# Swapping residues in an antibody against a CBS domain protein

The target is a CBS domain protein from Nitrosopumilaceae: MSDSEKTKISINNFMTRNIKSIQSNTSVKDASKIMYESHIPSLVVQDSEEILGIVTYEDIAVALTIYENKPETEIKEIMSSPIISVKSDASILDAVELMLAKKIHELPVIDDGKIKGIISSTDLIVLLSMINEEHLYEVVRGQISK

The starting antibody Fv, with its heavy chain (HC) and light chain (LC) each numbered sequentially: VH: QVQLKESGPGLVAPSQSLSITCTVSGFSLKDRAINWVRQPPGKGLEWLGMIITERKKRYNSALKSRLSISKDNSKSQVFLKMNSLHTDDTARYYCARLYNNPMKYWGQGTTLTVSS VL: DIQMTQSPASLSASVGETVTITCRASGNIFGYLAWYQQKQGKSPQLLVYYGDNLADGVPSRFSGSGSGTQYSLKINSLQPEDFGSYYCQHYFSEFWTFGGGTKLEIK

Co-folded model of the target and the binder:
């Protein structure tokens, strides 16, 4: 039984609900424009009601620079897939552990196959800035005792 | 209606190579991940690998040196190729499609027998 | 690679009984676990995904539970059509693995 099952705080109240979706055949160029114009760091990739993946600024940067993909490349080629997500009733600790295990900063929140929001490492940093030192020590001890 | 159907040679000698074909209908193959799973007679299921796109593939680590998965979107076909066949490769081979991650749509499977 | 240990390997039960099949993962899979039913001579069918979500059309007598490394499939009030093999499968890491399976025989 992991300590993550004892956390009382779920991600439901902290996730970003402003989500944009794109189709899998959207170009990297167009995805970048949507992210820039909407001031969002990630997009859900979805065809009809089927969630296929997520794309982030990091994915685009790696694709264009390291792998030298062209801006016309379709997003399905570079997106993170299959999608890694959490349920809305997941604890903050579960989200943090998953982000660390997968080395990701954006985590879609999906219930019953439907996207509910995105929680980011930035959201977690903001939450941590609101926690007094006693509460923070409890969180740190839970991670260390594993 | 989402359908997958496997076809293959049925019987192949050891040390040879094979190709099993998964023909799909009811969806566009270019936008969907296809998995391969096998089941030896009287035994459990073994995941072989996945193709998401021609540049994004995953293989069972124990079999990676002998497996290749490819697809032809225009023919709606996915190919499982396996080299250096052994009698232990005798199994029923399935292709399956994801729906929101888990493998929801399965073919009927095709039997491969490896025998000298 | 994350390995799945499924138990029991076989199970006999009467119609109307309740049975539980378990899977243990060698590492945290964060709820990324599916259960499949395979009737003899047929392809596997998805029963449960994300640990506890029932797939469309699956009777409510099936339920999944668990978190972290420990997961269970419970079948309440067994029916004659429930006999067959059951497999768990994680889909968390890059390489997916099935449990060894459970053959459920109805007395």
């Amino acid at each position: 039984m992991s300590d993550s099952e004892k956390t009382k705080i779920s991600i439901n109240n902290f996730m970003t609900r402003n989500i944009k979706s794109i189709q899998s055949n959207t170009s990297v160029k167009d995805a970048s424009k949507i992210m820039y114009e909407s001031h969002i760091p990630s997009l859900v990739v979805q065809d009809s009601e089927e969630i296929l993946g997520i794309v982030t600024y990091e994915d685009i940067a790696v694709a264009l620079t390291i792998y030298e993909n062209k801006p016309e490349t379709e997003i399905k080629e570079i997106m993170s897939s299959p999608i890694i997500s959490v349920k809305s009733d997941a604890s903050i600790l579960d989200a943090v552990e998953l982000m660390l295990a997968k080395k990701i900063h954006e985590l879609p929140v999906i219930d019953d196959g439907k996207i509910k929001g995105i929680i980011s490492s930035t959201d977690l940093i903001v939450l941590l800035s609101m926690i007094n030192e006693e509460h923070l020590y409890e969180v740190v001890r839970g991670q260390i005792s594993k | 209606q989402v359908q997958l159907k496997e076809s293959g040679p049925g019987l192949v000698a050891p040390s040879q190579s094979l190709s099993i074909t998964c023909t799909v209908s009811g969806f566009s193959l270019k936008d969907r991940a296809i998995n391969w799973v096998r089941q030896p007679p009287g035994k459990g299921l073994e995941w072989l690998g996945m193709i998401i796109t021609e540049r994004k593939k995953r293989y069972n680590s124990a079999l990676k040196s002998r497996l290749s998965i490819s697809k032809d979107n225009s023919k709606s076909q996915v190919f499982l190729k396996m080299n250096s066949l052994h009698t232990d490769d005798t199994a029923r081979y399935y292709c399956a499609r994801l729906y929101n991650n888990p493998m929801k749509y399965w073919g009927q499977g095709t039997t491969l027998t490896v025998s000298s | 690679d994350i390995q799945m240990t499924q138990s029991p390997a076989s199970l006999s039960a009467s119609v109307g009984e309740t049975v539980t099949i378990t899977c243990r993962a060698s590492g945290n899979i964060f709820g990324y676990l599916a259960w499949y039913q395979q009737k003899q001579g047929k392809s596997p069918q998805l029963l449960v995904y994300y640990g506890d979500n029932l797939a469309d059309g699956v009777p409510s007598r099936f339920s999944g539970s668990g978190s972290g490394t420990q997961y269970s499939l419970k079948i309440n009030s067994l029916q004659p059509e429930d006999f067959g093999s059951y497999y768990c499968q994680h889909y968390f890491s890059e390489f997916w693995t099935f449990g060894g399976g459970t053959k459920l025989e109805i007395k």

Every structure and every effect on binding described here comes from a computer model's assessment of the interface, not from a measurement.

## Variant 1: HC p.Tyr99Asn and LC p.Phe92Tyr

What happens when CDR-H3 loses a ring and CDR-L3 gains a hydroxyl?

Prediction: The pair is expected to diminish binding sharply. In the starting design, our first baseline, HC Tyr99 rests against target Glu50, while LC Phe92 lies against target Leu98 and Lys102. The variant cannot be placed reliably on the target, so neither swap can be singled out. Both are dropped.

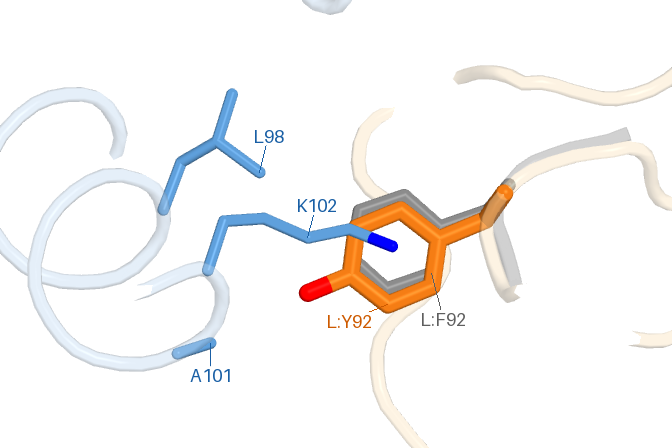
LC p.Phe92Tyr, with the old side chain in gray, the new one in orange, and target Leu98, Ala101 and Lys102 in blue. Each close-up shows one of several predicted models, with close polar atoms joined by dashes; some don't hold up in repeat predictions, and the text doesn't count them.

## Variant 2: HC p.Tyr99Phe and LC p.Asn28Tyr

What if HC position 99 sheds only its hydroxyl, while CDR-L1 gains a tyrosine?

Prediction: This is predicted to be harmful, and the baseline stays. LC Asn28 only grazes target Glu97. The missing hydroxyl near target Glu50 or the added LC bulk could be responsible, but there is no dependable structure to tell them apart.

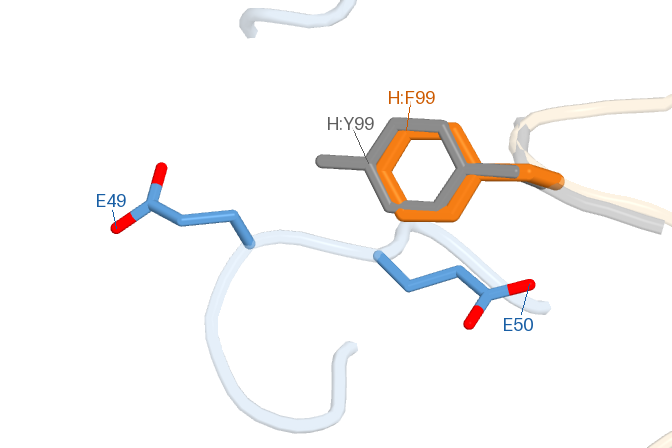
HC p.Tyr99Phe with target Glu49 and Glu50.

## Variant 3: LC p.Asp52Tyr

How does a ring fare in place of an acid in CDR-L2?

Prediction: Modelled binding is greatly diminished, so the swap is discarded. LC Asp52 forms a salt bridge with target Lys87. Tyrosine is uncharged and much larger, and either difference might matter, since the variant's position on the target is uncertain.

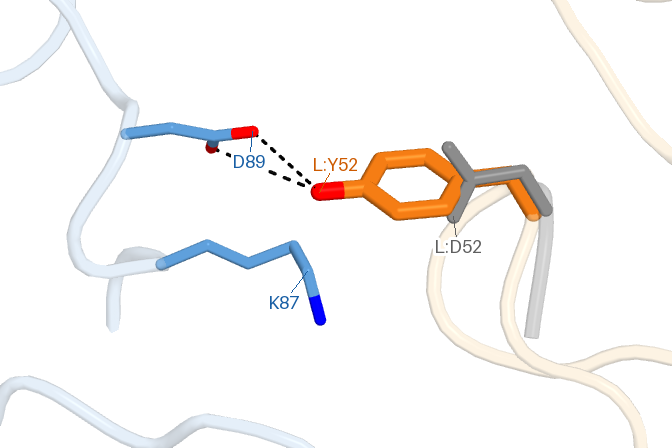
LC p.Asp52Tyr with target Lys87 and Asp89.

## Variant 4: HC p.Arg58Tyr

What does trading arginine for tyrosine do in CDR-H2?

Prediction: The swap is computed to be very harmful and is set aside. HC Arg58 hydrogen-bonds to the backbone of target Ser81. A stiff ring may fit poorly where a flexible side chain reaches, though no trustworthy complex emerges to show this.

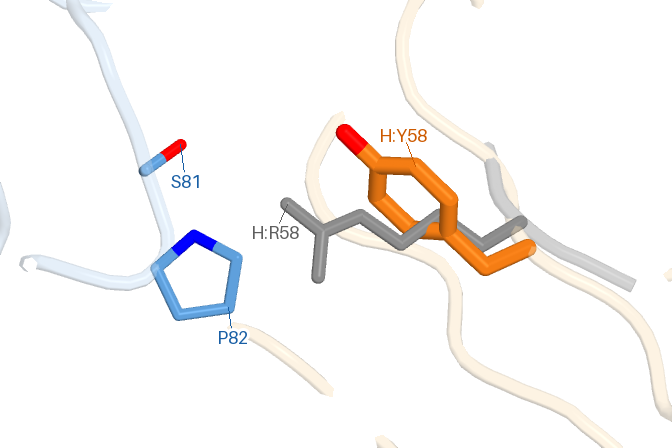
HC p.Arg58Tyr with target Ser81 and Pro82.

## Variant 5: HC p.Arg55Asn and HC p.Asn101Leu

What follows from removing a CDR-H2 charge and a CDR-H3 amide?

Prediction: Together they are predicted to diminish binding severely, and neither is kept. HC Arg55 only brushes target Asn69 and Glu77, whereas HC Asn101 hydrogen-bonds to the backbone of target Ile83. Leucine's side chain cannot make that bond, but with two swaps and no settled structure, this explanation is a guess.

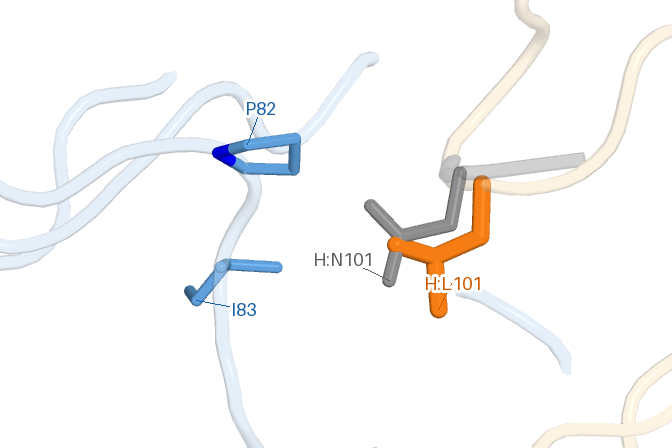
HC p.Asn101Leu with target Pro82 and Ile83.

## Variant 6: HC p.Lys30Ser

How does a small, neutral residue compare with lysine in CDR-H1?

Prediction: Serine is predicted to boost binding. HC Lys30 hydrogen-bonds to target Lys76 through its backbone, but also brings two positive charges together. Serine still hydrogen-bonds to that lysine and probably relieves the repulsion. Next door, HC Asp31 trades its salt bridge with target Lys76 for packing against target Ser24, Leu52 and Lys76. This variant becomes the baseline.

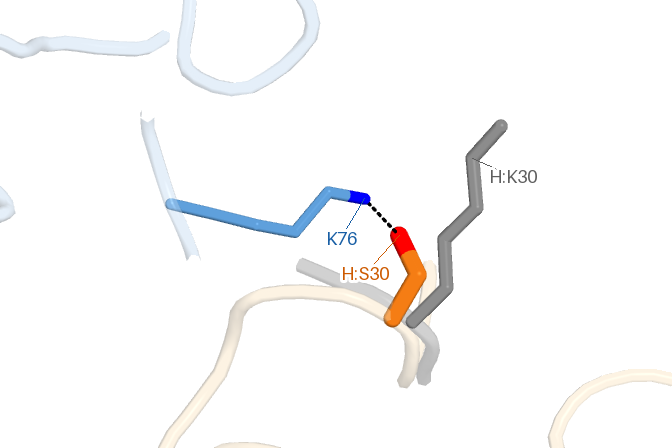
HC p.Lys30Ser with target Lys76.

## Variant 7: HC p.Arg32Tyr and HC p.Thr53Ser

What if CDR-H1 takes a ring and CDR-H2 gives up a methyl group?

Prediction: The combination is expected to be very harmful and is dropped. HC Arg32 forms salt bridges with target Asp47 and Glu50, which tyrosine cannot do. HC Thr53 sits against target Lys76 and Glu77, where serine offers less surface. Either loss could contribute, and the variant finds no convincing placement.

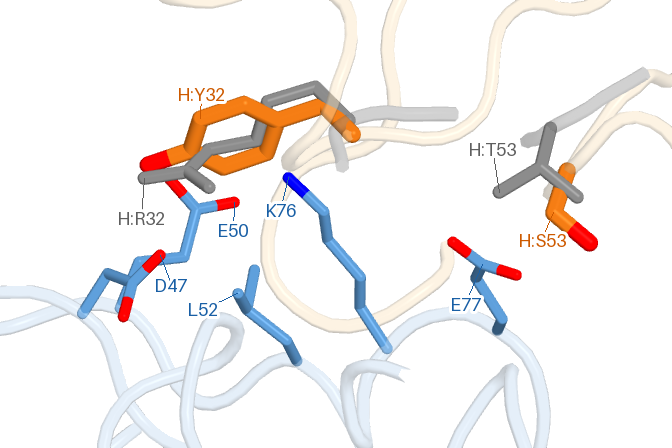
HC p.Arg32Tyr and HC p.Thr53Ser with target Asp47, Glu50, Leu52, Lys76 and Glu77.

## Variant 8: HC p.Ala33Ile and LC p.Asn53Asp

What comes of a larger hydrophobic residue in CDR-H1 and another acid in CDR-L2?

Prediction: The pair is predicted to be helpful, and both swaps join the baseline. HC Ala33 has no consistent contact, while isoleucine reaches target Ser81 and Pro82; HC Ile52 also settles against that proline. LC position 53 exchanges hydrogen bonds with target Lys87 and Asp112 for a salt bridge to the lysine, at the price of sitting near the aspartate's negative charge. This variant alone cannot divide the credit.

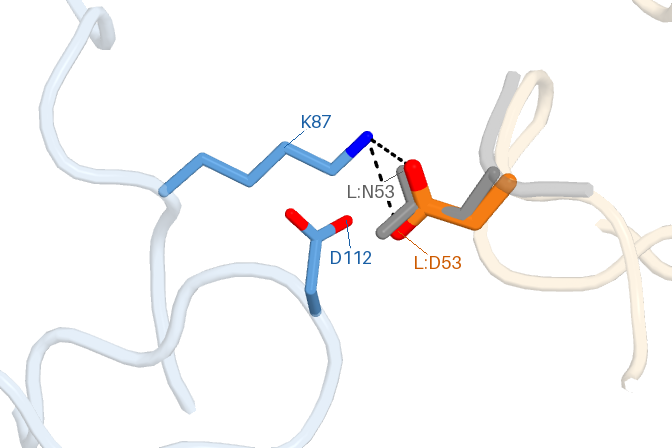
LC p.Asn53Asp with target Lys87 and Asp112.

## Variant 9: HC p.Lys56Asn

How does shortening a CDR-H2 lysine to an amide play out?

Prediction: Computed binding is diminished, so lysine stays. HC Lys56 hydrogen-bonds to the backbone of target Ile78 and Met79, while asparagine merely skims target Met79 and Ser81. It seems too short to stand in, and the lost charge may also matter.

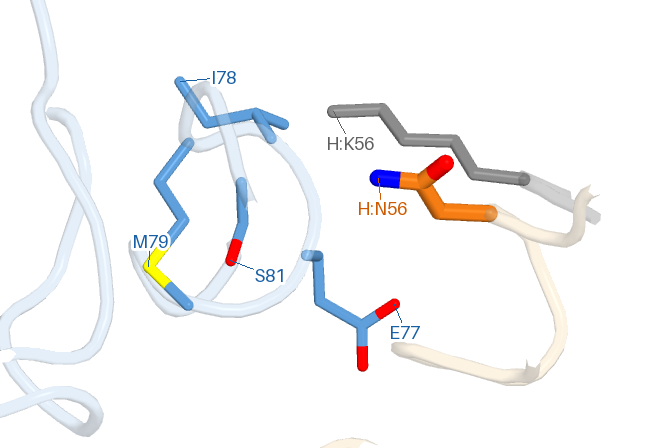
HC p.Lys56Asn with target Glu77, Ile78, Met79 and Ser81.

## Variant 10: LC p.Asp52Ser

What about serine at LC position 52?

Prediction: The swap is expected to be harmless, with no gain, and the baseline stands. The salt bridge to target Lys87 becomes a hydrogen bond. Tyrosine's earlier trouble may therefore reflect bulk, although LC Asp53 now supplies a neighboring charge that could cover the loss.

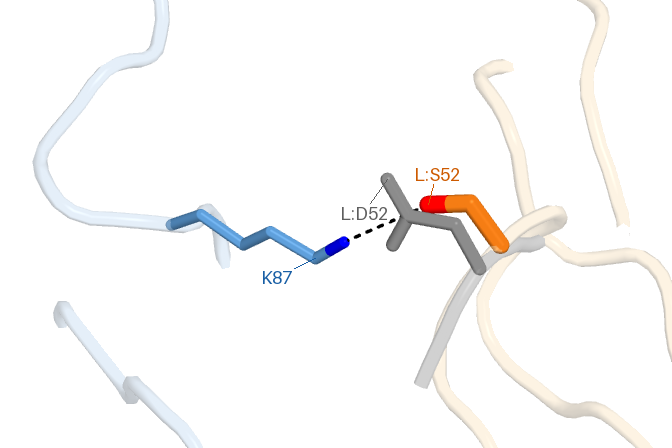
LC p.Asp52Ser with target Lys87.

## Variant 11: LC p.Asp53Asn

What happens when LC position 53 returns to asparagine?

Prediction: Modelled binding is about the same, and aspartate remains. Hydrogen bonds to target Lys87 and Asp112 replace the mix of attraction and repulsion. Because this reversal leaves HC Ile33 in place, it points to the isoleucine as the main source of variant 8's gain.

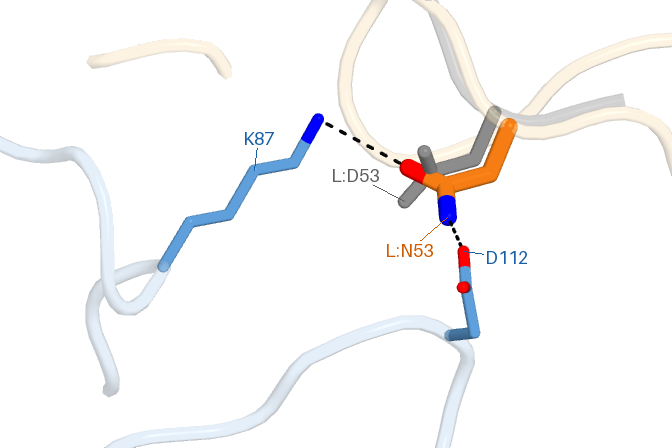
LC p.Asp53Asn with target Lys87 and Asp112.

## Variant 12: LC p.Tyr32His

How does a smaller ring fare in CDR-L1?

Prediction: Histidine is predicted to boost binding and enters the baseline. Both rings lie against target Ile84 and hydrogen-bond to the backbone of target Ser85, so the local contacts do not explain the gain. Farther away, HC Thr53 and Lys56 gain contacts around target Lys76 and Glu77, while HC Ser30, Ile33 and Ile52 give up some contact.

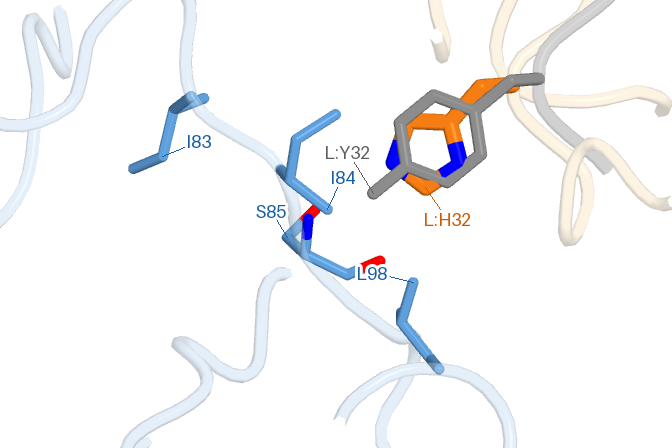
LC p.Tyr32His with target Ile83, Ile84, Ser85 and Leu98.

## Variant 13: HC p.Arg32Tyr

What does this CDR-H1 swap do on its own?

Prediction: It is computed to be harmful, so arginine stays. HC Arg32 lies across target Asp47, Glu50 and Leu52 and forms salt bridges with both acids. Tyrosine retains only the packing against Glu50, suggesting that this patch prefers a positive charge.

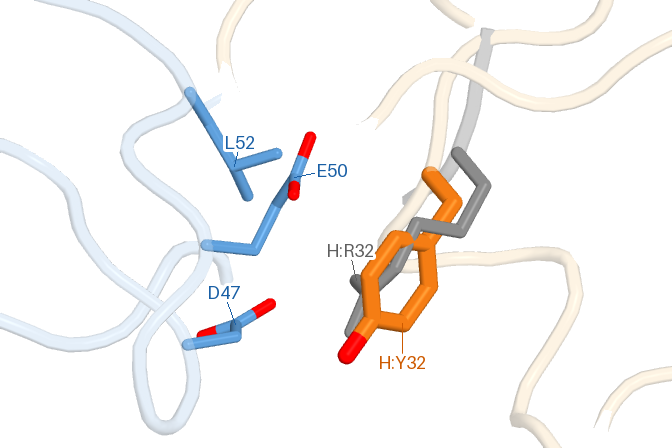
HC p.Arg32Tyr with target Asp47, Glu50 and Leu52.

## Variant 14: HC p.Arg55Thr and LC p.Phe92Tyr

What if the CDR-L3 hydroxyl comes with a threonine in CDR-H2?

Prediction: The pair is predicted to be neutral and is not adopted. In this baseline HC Arg55 forms a salt bridge with target Glu77, a contact threonine loses. LC Tyr92 keeps phenylalanine's contacts with target Leu98 and Lys102, though not Ile84. This tolerance hints that HC p.Tyr99Asn is the costlier swap in variant 1, without proving it.

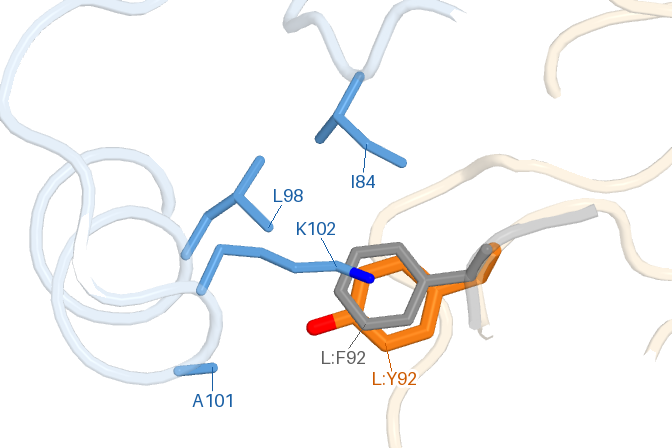
LC p.Phe92Tyr with target Ile84, Leu98, Ala101 and Lys102.

## Variant 15: HC p.Ile33Pro and LC p.Tyr50Phe

How do a proline in CDR-H1 and a phenylalanine in CDR-L2 combine?

Prediction: Expected binding hardly moves, and the baseline holds. Proline gives up isoleucine's packing against target Pro82, but HC Ile52 picks up that contact. LC Phe50 loses tyrosine's hydrogen bond to the backbone of target Ser85, while resting against target Val86 and Lys87 and bonding to the lysine through its own backbone. These shifts may offset one another.

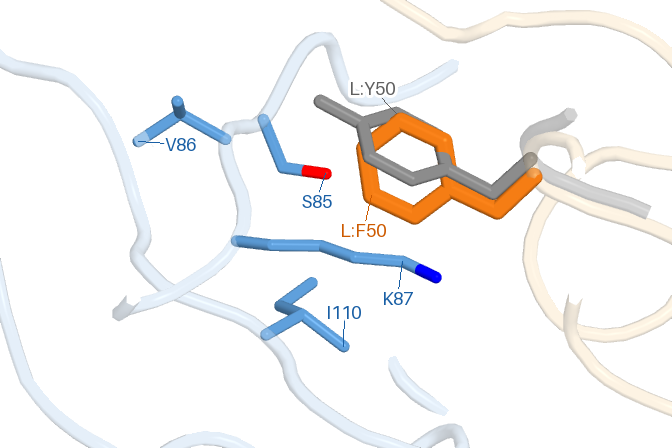
LC p.Tyr50Phe with target Ser85, Val86, Lys87 and Ile110.

## The resulting design

The best design is variant 12, which carries HC p.Lys30Ser, HC p.Ala33Ile, LC p.Tyr32His and LC p.Asn53Asp. Its interface is modelled with confidence, and together the swaps are predicted to boost binding greatly over the start.

Its sequence: VH: QVQLKESGPGLVAPSQSLSITCTVSGFSLSDRIINWVRQPPGKGLEWLGMIITERKKRYNSALKSRLSISKDNSKSQVFLKMNSLHTDDTARYYCARLYNNPMKYWGQGTTLTVSS VL: DIQMTQSPASLSASVGETVTITCRASGNIFGHLAWYQQKQGKSPQLLVYYGDDLADGVPSRFSGSGSGTQYSLKINSLQPEDFGSYYCQHYFSEFWTFGGGTKLEIK

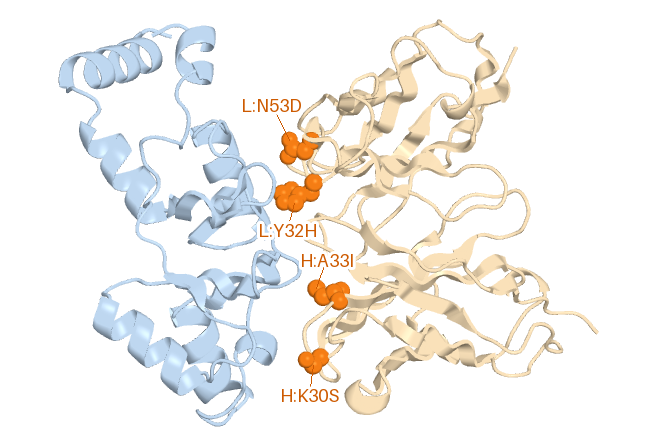
The whole final complex, with the target in pale blue, the antibody in pale orange and the side chains that differ from the start as orange spheres.

## What this target wants from a binder

On the heavy chain, the predictions favor long, positive side chains at two sites: HC Arg32 against target Asp47 and Glu50, and HC Lys56 reaching the backbone around target Met79. Beside target Lys76, they prefer small, neutral HC Ser30. They also favor hydrophobic cover for target Pro82, supplied by HC Ile33 along with HC Met50, HC Leu98 and LC Trp96.

On the light chain, histidine is preferred to tyrosine at position 32, against target Ile84 and Ser85. Aromatic LC Phe30 and Phe92 cover the target helix around Leu98. Target Lys87 appears to suit small polar or acidic partners at LC positions 52 and 53, where either charge can go while the other remains.

The predictions argue against lysine at HC position 30, asparagine at HC position 56, and tyrosine at HC positions 32 and 58 or LC position 52. They also suggest leaving HC Tyr99 and Asn101 alone, though that evidence comes only from paired swaps.